The target is an acyl-CoA thioesterase from [Clostridium] aminophilum, or one domain of it: MEEMTQLTDEQLGKIRENRNKDNTFAYEMGFQGVRLSAGHCRGELTVTEHLMNPIGSVHGGCLFTMADSTAGMAASSYGYKVTTMDADFHYLRAGIGVKKLISEAKVLKRGKRAIVVSVDVMDETERVLCTGTFTFMSLGEPYDAVKDVLKSMKK

The starting design is a 91-residue minibinder: GPTLADVDFGNEEDLNILRAELTELLEQAGDKKGARSLDQEFESYMSDDDDDEEGLKIFEDDTYLYIANLMEANPKFKKLLKEDPFFEPLR

Computed backbone of the complex, before any changes:
Amino acid sequence: MEEMTQLTDEQLGKIRENRNKDNTFAYEMGFQGVRLSAGHCRGELTVTEHLMNPIGSVHGGCLFTMADSTAGMAASSYGYKVTTMDADFHYLRAGIGVKKLISEAKVLKRGKRAIVVSVDVMDETERVLCTGTFTFMSLGEPYDAVKDVLKSMKK
Amino acid sequence: GPTLADVDFGNEEDLNILRAELTELLEQAGDKKGARSLDQEFESYMSDDDDDEEGLKIFEDDTYLYIANLMEANPKFKKLLKEDPFFEPLR
Repeated sequence: MEEMTQLTDEQLGKIRENRNKDNTFAYEMGFQGVRLSAGHCRGELTVTEHLMNPIGSVHGGCLFTMADSTAGMAASSYGYKVTTMDADFHYLRAGIGVKKLISEAKVLKRGKRAIVVSVDVMDETERVLCTGTFTFMSLGEPYDAVKDVLKSMKK
Repeated sequence: GPTLADVDFGNEEDLNILRAELTELLEQAGDKKGARSLDQEFESYMSDDDDDEEGLKIFEDDTYLYIANLMEANPKFKKLLKEDPFFEPLR
């Protein structure tokens, strides 16, 4: 899917760094968006013991937060801050003994404001634990990485 | 003649003028894939009946950001744009 607005690698890198820093809830869990390109994000998280539920599997809330953070970062790849509007999420396999989580998010459709994103959360062997579809709403506020450019273009 | 400053992003005829100017520059700069992509994005935007003011602002900002990033990436496009009276407001 070709997009009219393709941010530069530098702009995308700054957005990824901003979101990793500003998404403090996910940051404190150990989440990092490690790659961001137009409509795509890869996330990683090293599972620590406090993220486990009492039966020794990764907590469902951690899995959801990872998916939401990865999908939201993919939705931000067009330069604007976003917020989660809707999610449909499925827990397919228990994360028993999982040491590392990997997530892959792909934008399925970008509308004027609504951005639909699919995301999978996988273990370190790339076995899918969860899958979901998220809808984000663009907030009209650009990230700093693009703000100065927009300001100079709209004098 | 008309310039980018005259474009009302809520007006279909104005968007068609901008669309034609941008696709022509992209083709002259040798970026036919970019011209097709821009044309498809404008068509998709213009066919959407969503009258959301935030959506209009986002599309307008996207268009300016696209032009700016393309000027950085494509020296021929940048030169053609700077010589085009329609885009004088960007100088």

The target site combines a basic stretch (Arg110, Lys112, Arg113), a largely hydrophobic patch (Tyr80, Val146, Val149, Leu150, Met153) beside Lys154, and the N-terminal segment around Met4. The binder meets it mainly with helices 2 and 3 and the acidic loop between them. Nothing here is measured: all structures and effects on binding are computed. Each candidate edits the reference, the best binder so far, and is compared with it.

The first candidate, L56Y/D62Q, leaves predicted affinity about the same. Tyr56 reaches target Lys112, with which Leu56 has no steady contact. Asp62 forms a salt bridge with target Arg110 and a hydrogen bond with Tyr80; Gln62 instead hydrogen-bonds to Arg110 and the Tyr78 backbone. Binder Glu41 takes up a salt bridge with Arg110, which may compensate. The starting design remains the reference.

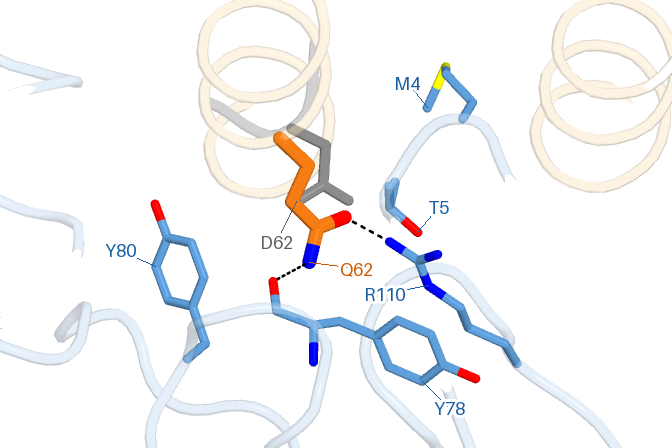
D62Q near target Tyr78, Tyr80 and Arg110, with the old side chain gray, the new one orange and target residues blue. Only one of the repeated predictions is pictured each time, with dashes for its possible hydrogen bonds; a bond that most other predictions lack is treated as absent in the text.

D52G/Y66L also makes no appreciable difference to predicted affinity and is not kept. Gly52 gives up the loop aspartate's salt bridge with target Arg113, and Leu66 touches target Met4 but no longer Thr5. New polar contacts from helix 2 to target Arg110 may offset these losses.

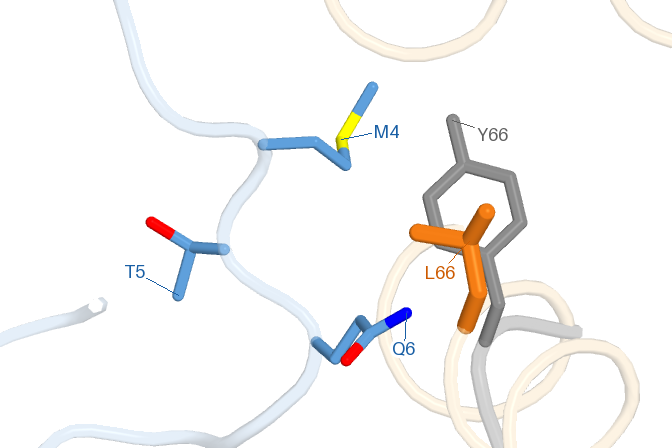
Y66L beside target Met4, Thr5 and Gln6.

With E54D/A68K, predicted affinity is lower. In the reference, helix 3 rests Glu54 against target Arg113 and Ala68 against Met153. The candidate has no reliable modelled placement, so its contacts are unknown. Aspartate may be too short, or a long, charged lysine may suit the methionine surface poorly.

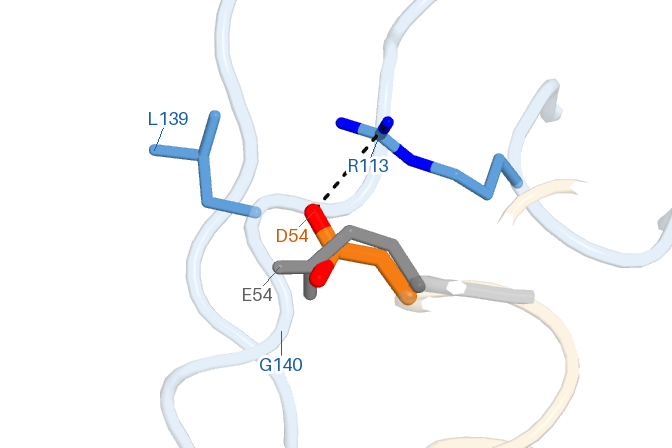
E54D near target Arg113, Leu139 and Gly140.

Predicted affinity is also lower for D62Y/L65Y, which cannot be positioned with confidence. Leu65 ordinarily sits among target Leu7, Val146 and Val149, where a larger ring bearing a hydroxyl may not fit. Tyr62 also removes the charge that pairs with target Arg110.

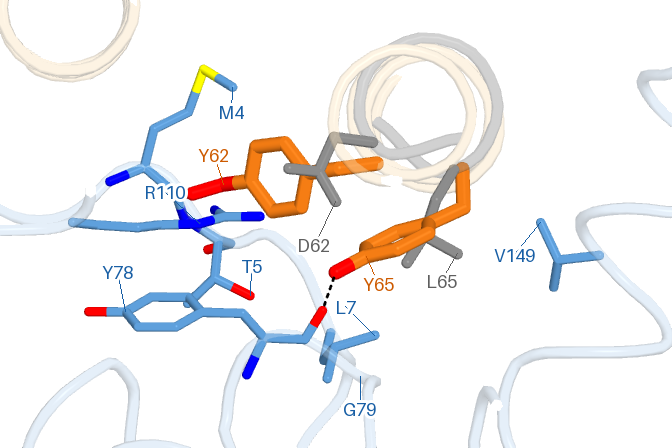
L65Y and D62Y near target Leu7, Tyr78, Arg110 and Val149.

E41Y/A68V gives lower predicted affinity, again without a dependable bound structure. Glu41 in helix 2 lies against target Met4, and Ala68 against Met153. Both replacements add bulk, and β-branched valine is less suited to a helix than alanine, so crowding or helix strain could be responsible.

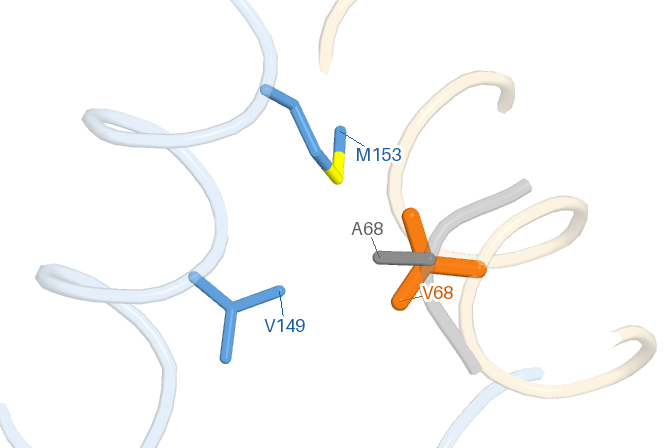
A68V beside target Val149 and Met153.

For E60D/D61L/L65A/I67L, predicted affinity is far lower and the binding geometry is unresolved. Leu61 cannot reproduce the salt bridge from Asp61 to target Lys154, and Ala65 removes most of a side chain that fills the hydrophobic patch. These seem likelier causes than the conservative edits to Glu60, which only grazes target Lys154, and Ile67, which touches Met153.

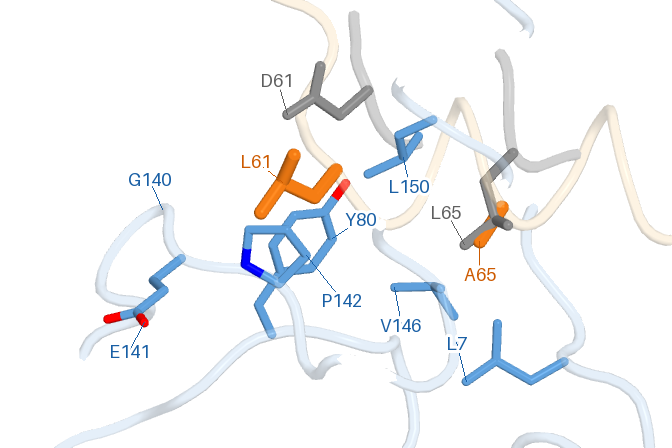
D61L and L65A, superimposed on the reference pose, near target Leu7, Tyr80, Val146 and Leu150.

L65I/L90R yields lower predicted affinity and no trustworthy placement. Isoleucine matches the size of Leu65 but branches earlier, which may spoil the fit against target Val146 and Val149. Arg90 puts a charge where a loop leucine covers target Met153, close to Lys154.

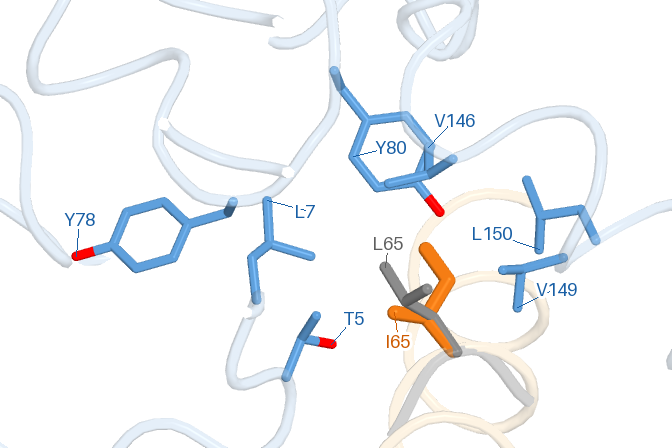
L65I among target Leu7, Val146, Val149 and Leu150.

With L70F/A73Q, predicted affinity is higher, and this candidate becomes the reference. Neither original helix 3 residue contacts the target steadily. Phe70 now lies against target Met4, a favorable pairing of aromatic ring and methionine, while Gln73 still has no steady partner. Binder Leu65 adds contacts with target Gln6 and Leu150, and Asn69 bonds to the Thr5 backbone, although Glu41 and Tyr66 leave Met4. The ring plausibly drives the gain, but it is not tested alone.

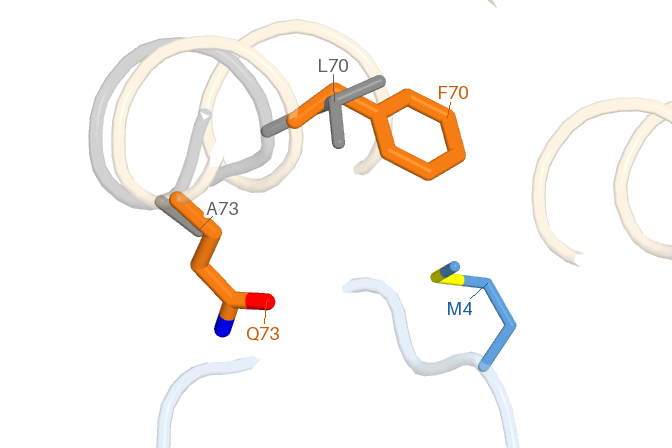
L70F and A73Q with target Met4.

Predicted affinity is far lower for L65F/N69S, whose position on the target is uncertain. Phenylalanine may be too bulky for the space Leu65 occupies against target Val146, Val149 and Leu150. Serine may be too short to replace the hydrogen bond from Asn69 to the target's Thr5 backbone.

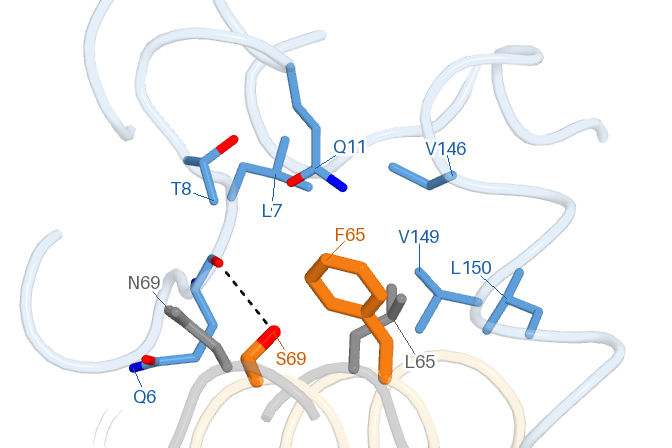
L65F and N69S near target Gln6, Gln11, Val146, Val149 and Leu150.

Y45L/G55A gives far higher predicted affinity and is adopted as the reference. Tyr45 touches only target Lys112, whereas Leu45 lies along Arg110, Gly111 and Lys112. Ala55 rests against target Lys112 and Arg113, which glycine only brushes, and may also stabilize helix 3. Binder Ser44 gains hydrogen bonds to target Lys109 and Arg110, and Ser37 to the Met4 backbone. Compact nonpolar side chains seem to let the binder settle against the backbone and aliphatic stems of the basic stretch.

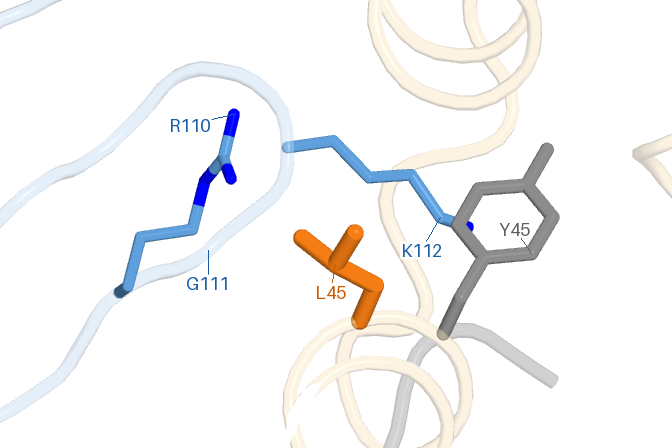
Y45L beside target Arg110, Gly111 and Lys112.

After S37M/A55D, predicted affinity is far lower. Met37 touches target Glu3 but lacks the serine's bond to the Met4 backbone. Asp55 gains a salt bridge with target Arg113, yet binder Ser44 loses its bonds to Lys109 and Arg110, and Leu45 leaves Arg110. The added charge pair apparently cannot repay the loss of close fit.

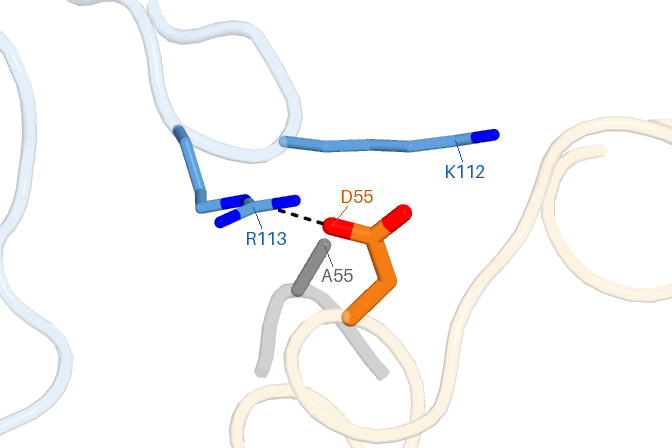
A55D beside target Lys112 and Arg113.

E41G/D62S has higher predicted affinity and becomes the reference. Both acids form salt bridges with target Arg110 in the preceding reference. Gly41 has no steady contact, while Ser62 hydrogen-bonds to Arg110 and loses the aspartate's contact with target Gln6. The contacts do not explain the gain, though they suggest that this arginine needs no charged partner.

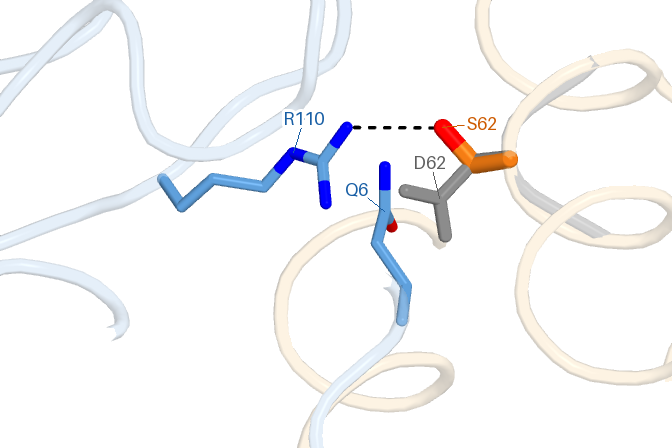
D62S near target Gln6 and Arg110.

Predicted affinity is far lower with D48G/L56M/I58L/F70W. Asp48 hugs target Gly111 and Lys112 and hydrogen-bonds to the latter, but Gly48 scarcely reaches Lys112. Met56 also loosens contact with that lysine. Leu58 keeps target Tyr80 but loses Arg113, and Trp70 fails to hold Met4 as phenylalanine does. With every edit shedding contact, no single cause stands out.

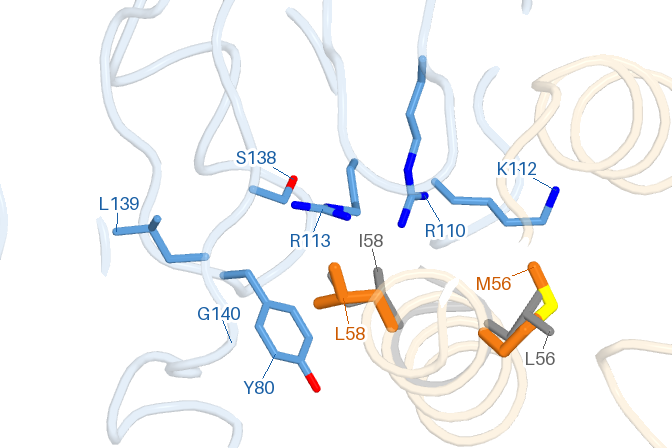
I58L and L56M near target Tyr80, Lys112, Arg113 and Gly140.

S37L/L45R/F59Q/A68I likewise has far lower predicted affinity, and no convincing complex emerges. Arg45 brings positive charge to where leucine lies against target Arg110 and Lys112, so repulsion is plausible. Gln59 removes a ring from Lys112, Leu37 cannot make the serine's bond to target Met4, and Ile68 adds bulk opposite Met153.

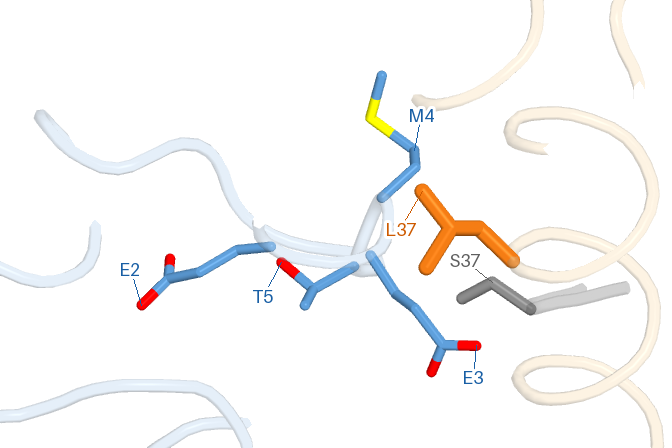
S37L, superimposed on the reference pose, near target Glu3, Met4 and Thr5.

For S44D/D48N, predicted affinity is far lower. Asp44 only skims target Arg110 and Gly111, losing the serine's bonds to Lys109 and Arg110. Asn48 retains a hydrogen bond to target Lys112, but not the aspartate's close fit and backbone bonding, and binder Asp52 no longer rests on Arg113. As Gly48 also accompanies a large drop, the loss of Asp48 is the likelier cause.

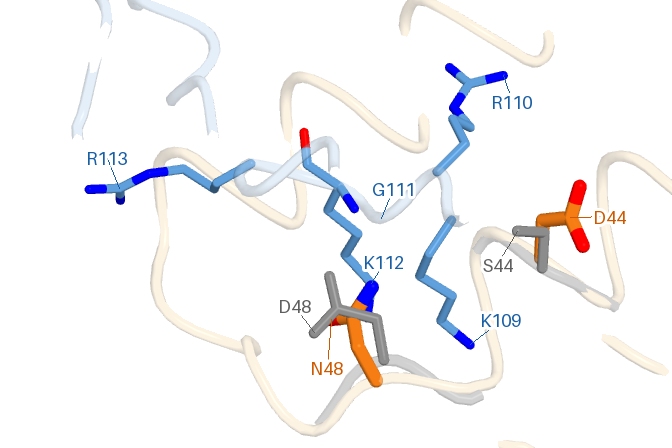
D48N and S44D along target Lys109 to Arg113.

With S37V/S44D/S62Q/N74S, predicted affinity is higher, and the edits are kept. Gln62 retains the serine's bond to target Arg110 and adds bonds to Gln6 and the Tyr78 backbone, linking separate parts of the site. Ser74 reaches target Met4, where asparagine has no steady contact. Val37 gives up the bond to Met4, and Asp44 trades its hydrogen bonds for packing on Arg110, so neither serine is indispensable. Glutamine's network may contribute, although Gln62 brings no net gain in the earlier L56Y/D62Q candidate.

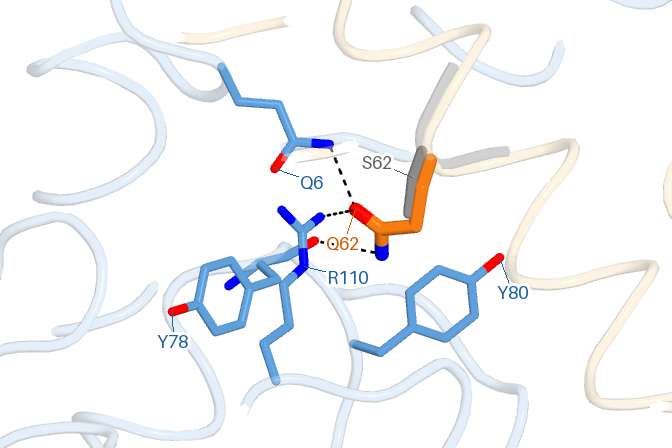
S62Q among target Gln6, Tyr78, Tyr80 and Arg110.

This candidate is the best overall, with a confidently modelled interface and far higher predicted affinity than the start. It carries S37V/E41G/S44D/Y45L/G55A/D62Q/L70F/A73Q/N74S: GPTLADVDFGNEEDLNILRAELTELLEQAGDKKGARVLDQGFEDLMSDDDDDEEALKIFEDQTYLYIANFMEQSPKFKKLLKEDPFFEPLR

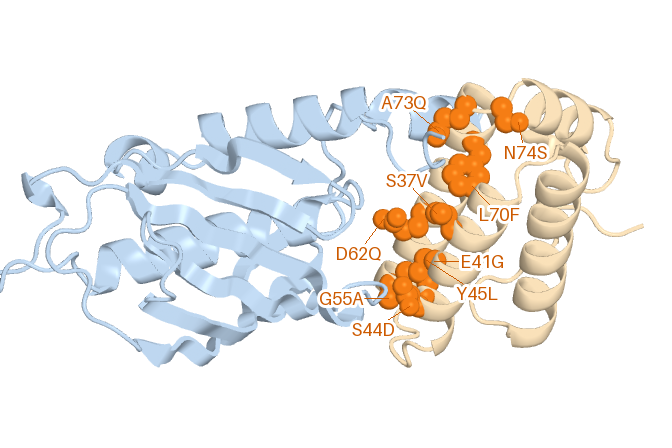
The final complex, with the target pale blue, the binder pale orange and side chains that differ from the start as orange spheres.

Because edits always come in groups, the preferences at individual positions are inferences. Along the target's basic stretch, the predictions favor compact nonpolar binder residues, Leu45 and Ala55, together with Asp48 fitted against Gly111 and Lys112 and bonded to the backbone there. A neutral polar side chain at binder position 62, serine or glutamine, suffices for target Arg110.

At the hydrophobic patch, they favor Leu65 against target Val146, Val149 and Leu150, and a small Ala68 against Met153; every candidate replacing either has lower predicted affinity. Binder Ile58 and Asp61 cover target Tyr80, with Asp61 also pairing with Lys154. On the target's N-terminal segment, the predictions favor Phe70 against Met4 and the hydrogen-bonding amide of Asn69 near Gln6 and Gln11.

They argue against replacing Asp48, reshaping Leu65, enlarging Ala68, long hydrophobic side chains at binder position 37, positive charge at 45 and tryptophan at 70. An extra salt bridge that comes at the cost of close packing and backbone hydrogen bonds also appears to be a poor trade.